The target is an antitoxin from Pseudonocardia.

Target sequence: MFGYASGVWVPEVLSFREFRTALAATLKRVQEPEAEPVFVGAHRKPEAVVMSVARYEQLIGAAQRRADVDEALASVRAEGLEPSAEGLALLDGVAAGSVSTGEARERVLARYRR

Starting binder sequence: KKLKKILEKIKKKEAKALQSVEAELKKAKKNKKPGTIKVEVDGEEFVVPLKANKLNKKNIKKIKKRIMRLIEIRFILMVDAVIEADEEEEEEEE

Predicted starting complex, target first:
């Protein structure tokens, strides 16, 4: 009957015909600042996604930041070092984009000066 | 004091790694060869695949920014870990 959970998002999926008919409108729609991506596919199966170039670049950037943090962390641990809990929290912020690397550097160096 | 010397050494390694990235990207751009860009920083190798059709100035600048960010993150974590280890040692030897 139903199958949703709080916080779970069910994508809107356009059929091939619907997408062709609404092409221009779909492109305008995905340009909206908080617009959700539009999925296209047969029989409710998402086969492709339409999003703005800006949204795409934002997603790729976030994925790259997370990968960079994970790789750097593994590298430091491979040398036998373990960052502090504060340092790990700062790098989670860097991966999320809420903390710049410059800000993270300053906070770590401030710990040295305490 | 003692920690300050260690931190300055780490900062010098970061600066040299950033220069190395600059040099490797110049070689990749000049040679115009598709493949991977490998950058070694402090014994760690960072590998970025690079397709020939993406060897333009804009994409090389984006790749440079990403590699430099990765190097900076590594040095931030290294600095944090060294400070953490030094604070543990300080209570016994200072």
């Amino acid at each position: 009957m139903f199958g949703y959970a709080s916080g779970v998002w069910v994508p809107e999926v356009l059929s091939f015909r619907e997408f062709r008919t609404a092409l221009a409108a779909t492109l305008k729609r995905v340009q909206e600042p908080e617009a959700e991506p539009v999925f296209v596919g047969a029989h409710r199966k998402p086969e492709a996604v339409v999003m703005s170039v800006a949204r795409y670049e934002q997603l790729i950037g976030a994925a790259q930041r997370r990968a960079d943090v994970d790789e750097a962390l593994a590298s430091v641990r491979a040398e036998g070092l373990e960052p502090s809990a504060e340092g790990l929290a700062l790098l989670d912020g860097v991966a999320a984009g809420s903390v710049s690397t410059g800000e993270a550097r300053e906070r770590v160096l401030a710990r040295y000066r305490r | 004091k003692k920690l300050k010397k260690i931190l300055e050494k780490i900062k010098k390694k970061e600066a040299k790694a950033l220069q190395s990235v600059e040099a490797e990207l110049k070689k990749a751009k000049k040679n115009k060869k598709p493949g991977t860009i490998k950058v070694e920083v402090d014994g760690e190798e960072f590998v970025v695949p690079l397709k020939a059709n993406k060897l333009n100035k804009k994409n090389i600048k984006k790749i440079k920014k990403r590699i430099m960010r990765l190097i900076e993150i590594r040095f931030i974590l290294m600095v944090d870990a060294v400070i953490e280890a030094d604070e543990e040692e300080e209570e016994e030897e200072e």

Every structure and every effect on binding described here is predicted by computation, not measured.

The first mutant combines p.Met78Lys and p.Glu84Gln, and it ranks higher than the starting design. Both positions lie on the binder's second helix. Met78 packs against target Val76 and Leu81, whereas lysine forms a salt bridge with nearby Glu79. Gln84 stays against target Ser84 and replaces a salt bridge to Arg111 with a hydrogen bond. The new charge pair may be what helps, though the changes cannot be separated. This mutant becomes the reference.

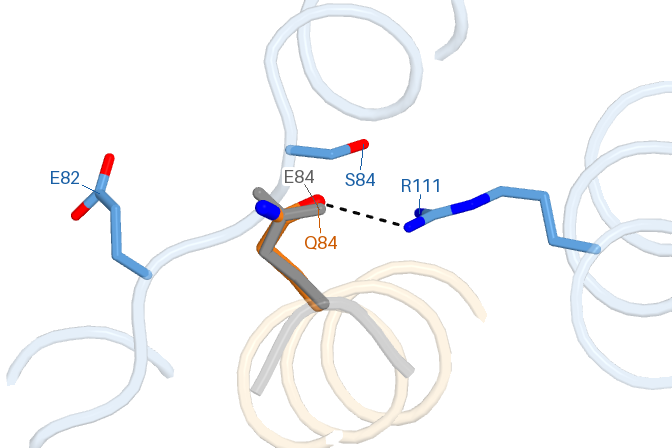
Binder p.Glu84Gln near target Glu82, Ser84 and Arg111, with the old side chain gray, the new one orange and target residues blue. In every panel, a dashed line is a polar contact in that particular model; the text goes by what most predictions agree on, which may be fewer bonds.

On the same helix, p.Leu70Ala with p.Arg74Phe gives a predicted gain. Alanine still reaches target Asp68, as leucine does. Phe74 gives up arginine's salt bridge to target Glu79, keeps the contact with Ala72 and spreads onto Ser75 and Val76. A ring plausibly suits this largely nonpolar patch, especially with binder Lys78 available to pair with Glu79. Both changes join the reference.

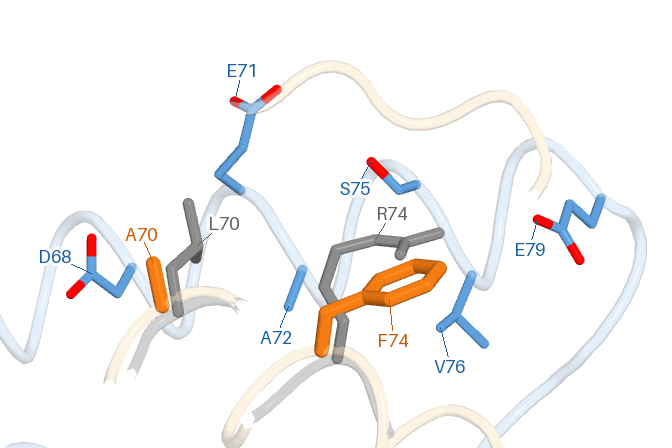
Binder p.Arg74Phe and p.Leu70Ala with target Asp68, Glu71, Ala72, Ser75, Val76 and Glu79.

With p.Glu44Lys and p.Lys58Pro, the ranking is about the same. Lys44, on the binder's second strand, turns a like-charge encounter with target Glu71 into a salt bridge and retains the hydrogen bond to Ser75. Position 58, in the second helix, has no lasting target contact either way. The bridge may be worth little, or the proline may offset it. The reference stays.

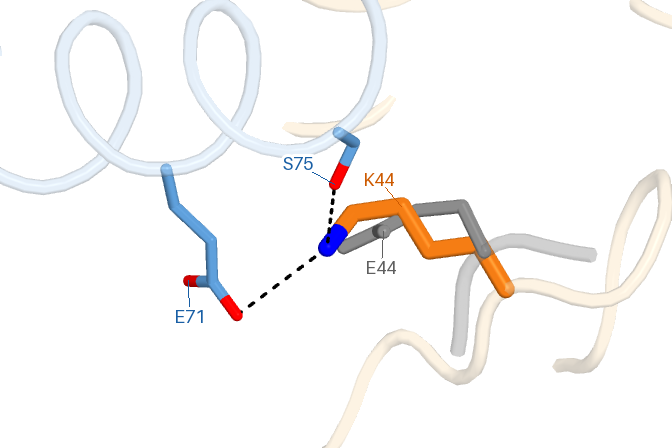
Binder p.Glu44Lys beside target Glu71 and Ser75.

The second-helix pair p.Arg69Thr and p.Asp86Phe is computed to be roughly neutral. Arg69 bridges to target Asp68 but also lies against the like-charged Arg65. Threonine keeps the packing on Arg65 and sheds both attraction and repulsion, which may cancel. Neither residue at binder position 86 engages the target steadily, and the changes are not kept.

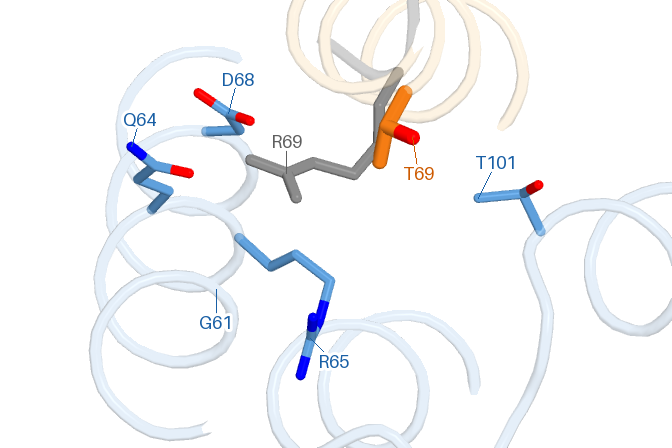
Binder p.Arg69Thr among target Gly61, Gln64, Arg65, Asp68 and Thr101.

Combining p.Lys29Asp in the first helix with p.Glu92Ala in the second leaves computed binding essentially level. Neither position holds a contact with the target before or after, which probably explains the indifference to their charges. The reference is unchanged.

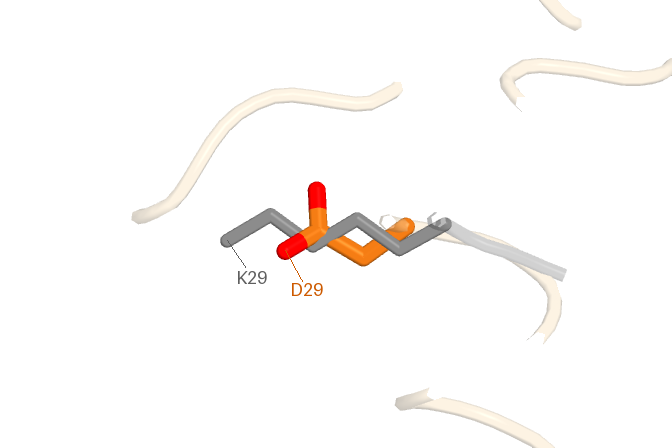
Binder p.Lys29Asp, with no target residue near enough to draw.

The mutant carrying p.Arg66Lys and p.Phe75Val, both in the second helix, is superior by the score. Lysine packs on target Gln64 just as arginine does, and Val75 only grazes Arg105, where phenylalanine has no steady contact. Elsewhere, binder Glu72 gains packing on target Thr101 and Lys78 on target Val76, while Ala70 eases off target Asp68. The helix may seat a little differently, but the changed side chains offer no clear explanation. This is the new reference.

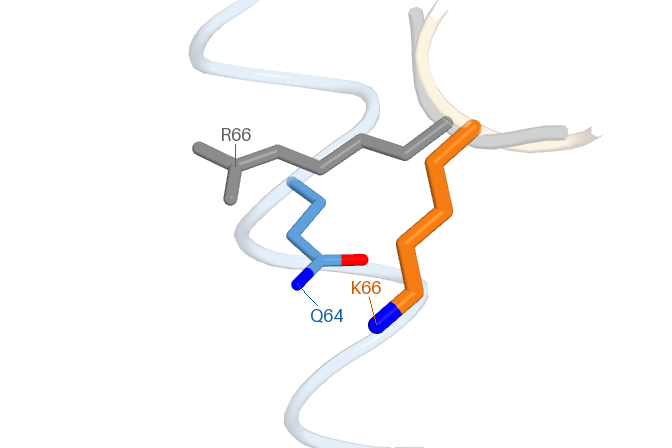
Binder p.Arg66Lys next to target Gln64.

For p.Ala70Pro with p.Phe74Met, computed binding goes down. Pro70 packs more fully on target Asp68, and Met74 reaches Ser75 as well as Ala72, but binder Lys78 loses its packing on target Val76 and Leu81. Proline lacks the amide hydrogen that a helix needs, so it may distort this stretch; losing the rigid ring could also matter. Neither change is kept.

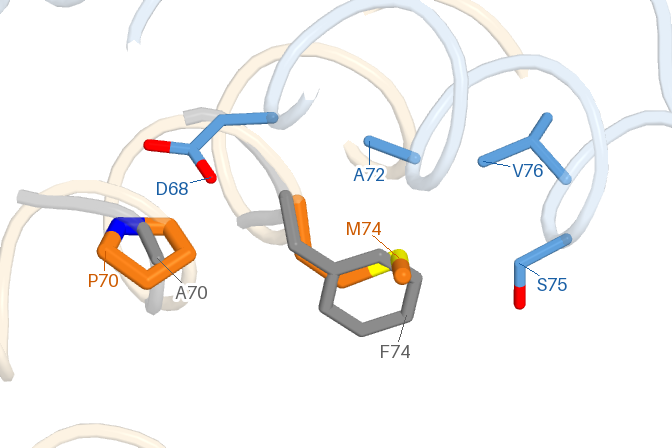
Binder p.Phe74Met and p.Ala70Pro with target Asp68, Ala72, Ser75 and Val76.

Pairing p.Glu44Asp with p.Ile73Ser brings a large predicted loss. The binder can no longer be placed with confidence, so only the old contacts are informative. Glu44 hydrogen-bonds to target Ser75, which a shorter aspartate might miss. Ile73, on the second helix, nests among target Asp68, Val69, Leu91 and Val94. A small, polar serine would leave that mostly hydrophobic pocket unfilled and is the likelier cause. The reference stands.

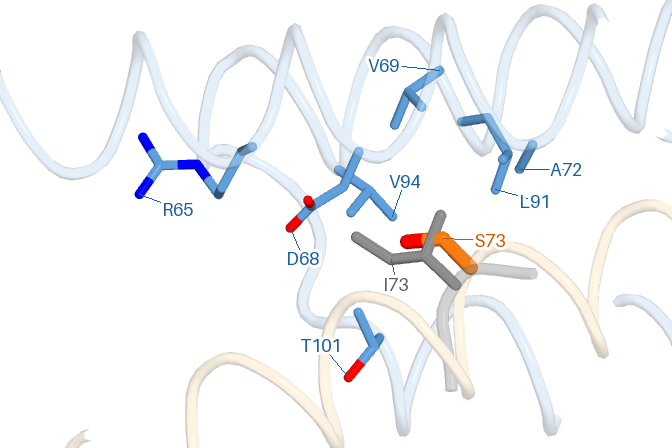
Binder p.Ile73Ser amid target Arg65, Asp68, Val69, Ala72, Leu91, Val94 and Thr101.

The mutant with p.Lys78Tyr and p.Glu87Val ranks far lower and is set aside. Tyrosine preserves the packing on target Val76 and Leu81 but cannot form the salt bridge to Glu79. Val87, farther along the second helix, merely brushes target Arg111, with which glutamate pairs. Binder Leu7 also loses target Tyr112. Nonpolar contact seems a poor substitute for these charge pairs, though their separate worth is unknown.

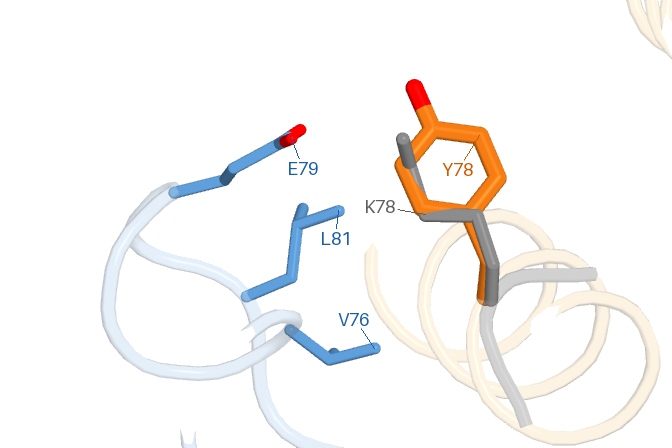
Binder p.Lys78Tyr with target Val76, Glu79 and Leu81.

Together, p.Leu77Tyr and p.Asp80Ala are computed to be strongly unfavorable. No reliable binding arrangement emerges. In the reference, Leu77 projects from the second helix into a pocket of target Ala72, Leu73, Pro83 and Leu91, probably too tight for tyrosine. One turn on, Asp80 hydrogen-bonds to the backbone and side chain of target Ser84, packs on Val108 and bridges to Arg111. Alanine can make none of those polar bonds. Either change could account for the result, and both are dropped.

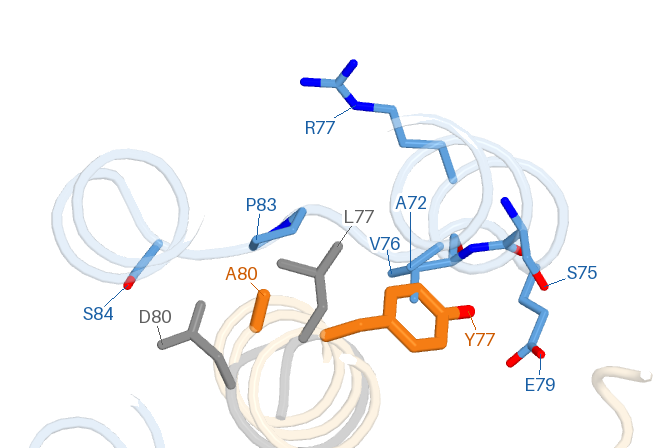
Binder p.Leu77Tyr and p.Asp80Ala, laid onto the earlier design's pose, with target Ala72, Ser75, Val76, Arg77, Glu79, Pro83 and Ser84.

A mutant bearing p.Leu77Ile and p.Ile83Arg is inferior by the score. Ile77 stays in the pocket but trades target Pro83 for Val76, and binder Ile73 loses target Leu91. Toward the end of the second helix, Arg83 keeps isoleucine's contact with target Tyr112 but not with Arg111, whose charge it shares. Both altered packing and repulsion could contribute. The reference holds.

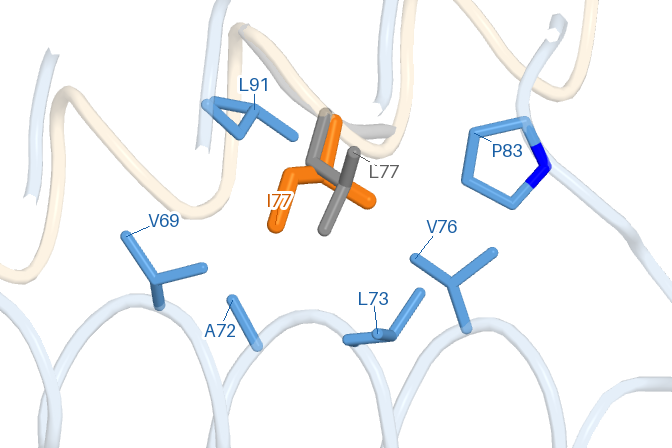
Binder p.Leu77Ile surrounded by target Val69, Ala72, Leu73, Val76, Pro83 and Leu91.

When p.Leu77Ile is paired with p.Ile83Val, the result is a predicted loss. The pocket rearranges as before, with binder Ile73 again parting from target Leu91. The shorter Val83 keeps target Arg111 but loses Tyr112. The repeated pattern suggests that isoleucine's branching near the backbone fits position 77 less well than leucine, although both mutants also give up packing at binder position 83. This one is not carried forward.

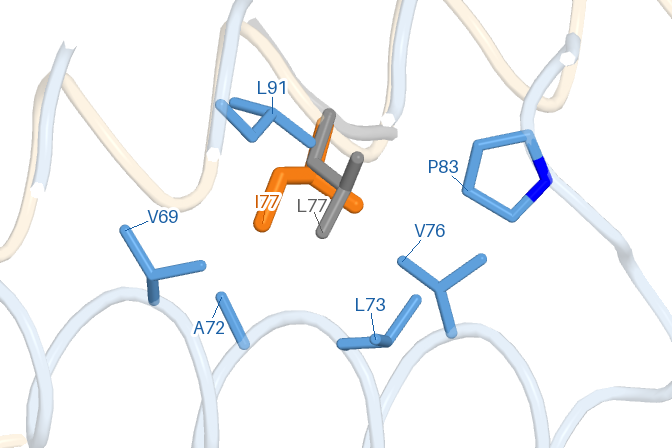
Binder p.Leu77Ile with target Val69, Ala72, Leu73, Val76, Pro83 and Leu91.

With p.Glu14Arg and p.Val82Ile, the design ranks lower. Glu14 reaches from the binder's first helix to form a salt bridge with target Arg105, and arginine puts a like charge there instead. Position 82, on the second helix, only skims target Leu81 with either side chain. The lost charge pair is the more plausible cause, and the reference is retained.

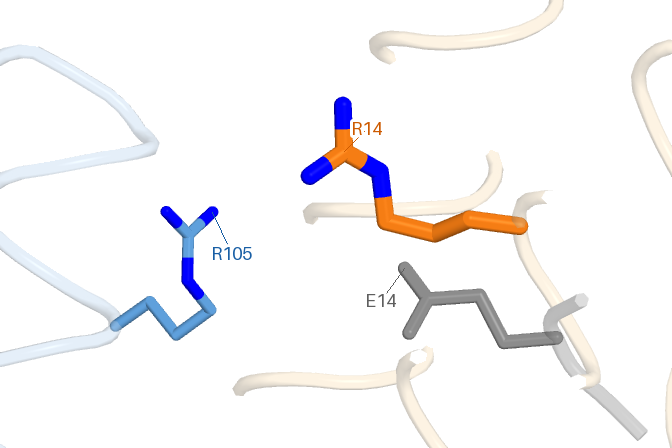
Binder p.Glu14Arg beside target Arg105.

Computed binding goes down sharply for p.Glu14Ser with p.Lys62Phe. Serine has no stable target contact, so the bridge to Arg105 is again absent. On the second helix, Phe62 loses lysine's faint contact with target Glu57. The result supports an acid at binder position 14, but the contacts do not explain why the drop exceeds that of the arginine mutant. Neither change is adopted.

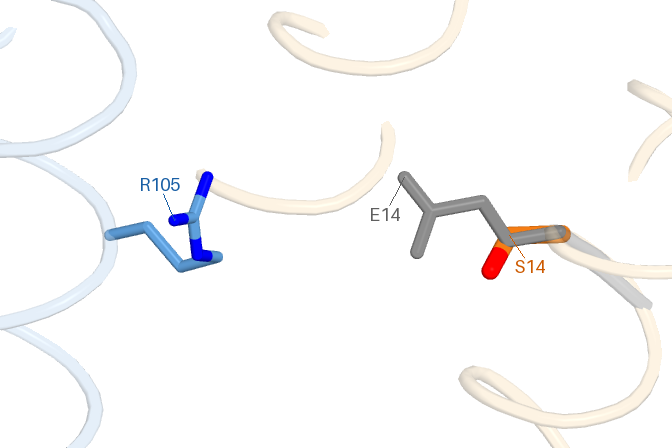
Binder p.Glu14Ser near target Arg105.

The combination of p.Lys66Tyr and p.Arg69Phe is computed to be unfavorable. Tyr66 only grazes target Gln64 and Asp68, whereas lysine packs on Gln64. Phe69 removes the like-charge pairing with target Arg65 and extends its packing to Val94 and Thr101. That looks attractive, so the contacts explain the loss poorly; perhaps aromatic rings are awkward beside these mostly polar residues. The reference remains.

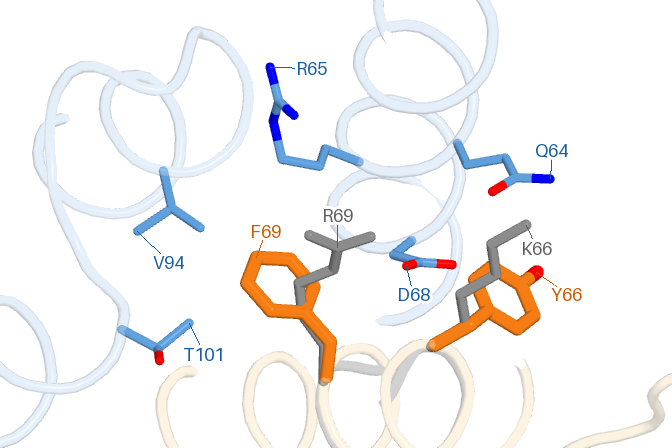
Binder p.Arg69Phe and p.Lys66Tyr with target Gln64, Arg65, Asp68, Val94 and Thr101.

The mutant with p.Arg69Gly and p.Asp80Gln is far inferior by the score and is not kept. Its position on the target is uncertain. Glycine has no side chain to rest on target Arg65 and tends to weaken helices. Glutamine is longer than aspartate and neutral, so it is unlikely to reproduce the network with target Ser84 and Arg111. Since threonine is tolerated at binder position 69 and both mutants lacking Asp80 fare badly, suspicion falls mainly on the loss of that aspartate.

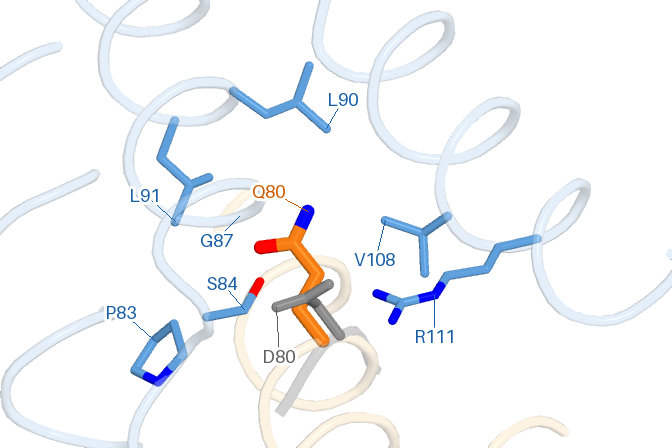
Binder p.Asp80Gln among target Pro83, Ser84, Gly87, Leu90, Leu91, Val108 and Arg111.

The best design overall is the sixth mutant, which carries p.Arg66Lys, p.Leu70Ala, p.Arg74Phe, p.Phe75Val, p.Met78Lys and p.Glu84Gln. It ranks far higher than the starting design, and its interface is predicted with confidence.

Final binder sequence: KKLKKILEKIKKKEAKALQSVEAELKKAKKNKKPGTIKVEVDGEEFVVPLKANKLNKKNIKKIKKKIMRAIEIFVILKVDAVIQADEEEEEEEE

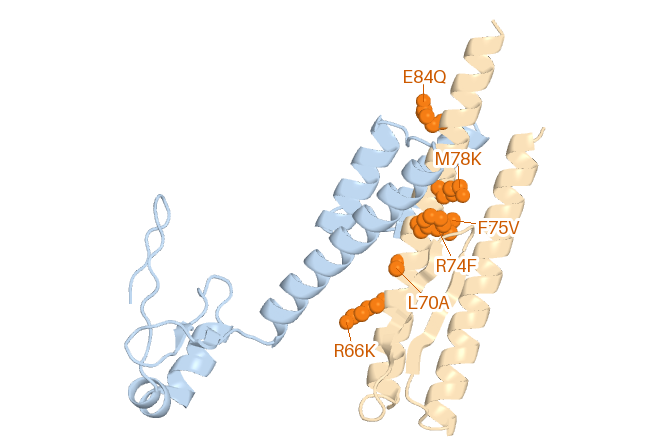
The final complex, with the target pale blue, the binder pale orange and side chains that differ from the start as orange spheres.

For this target, the predictions favor a helix with a closely fitted hydrophobic face, bearing in mind that every change was tested with a partner. Binder Ile73 fills the pocket by target Val69, Leu91 and Val94, and Leu77 fills the one by target Ala72, Leu73 and Pro83. Phe74 covers target Ala72, while Ile83 rests on target Arg111 and Tyr112. Binder Ile76, Val79, Leu3 and Leu7 add packing but are never varied.

Around that face, the predictions favor complementary charges: binder Asp80 for target Ser84 and Arg111, Glu87 for Arg111, Glu14 for Arg105, and Lys78 for target Glu79. A neutral glutamine serves at binder position 84, and positions 29, 86 and 92 appear permissive.

They argue against a small polar residue at binder position 73, a bulkier or differently branched one at 77, and removing the charges at 14, 78, 80 or 87. Proline at 70 and paired aromatics at 66 and 69 also appear best avoided, as extra contacts there bring no predicted gain.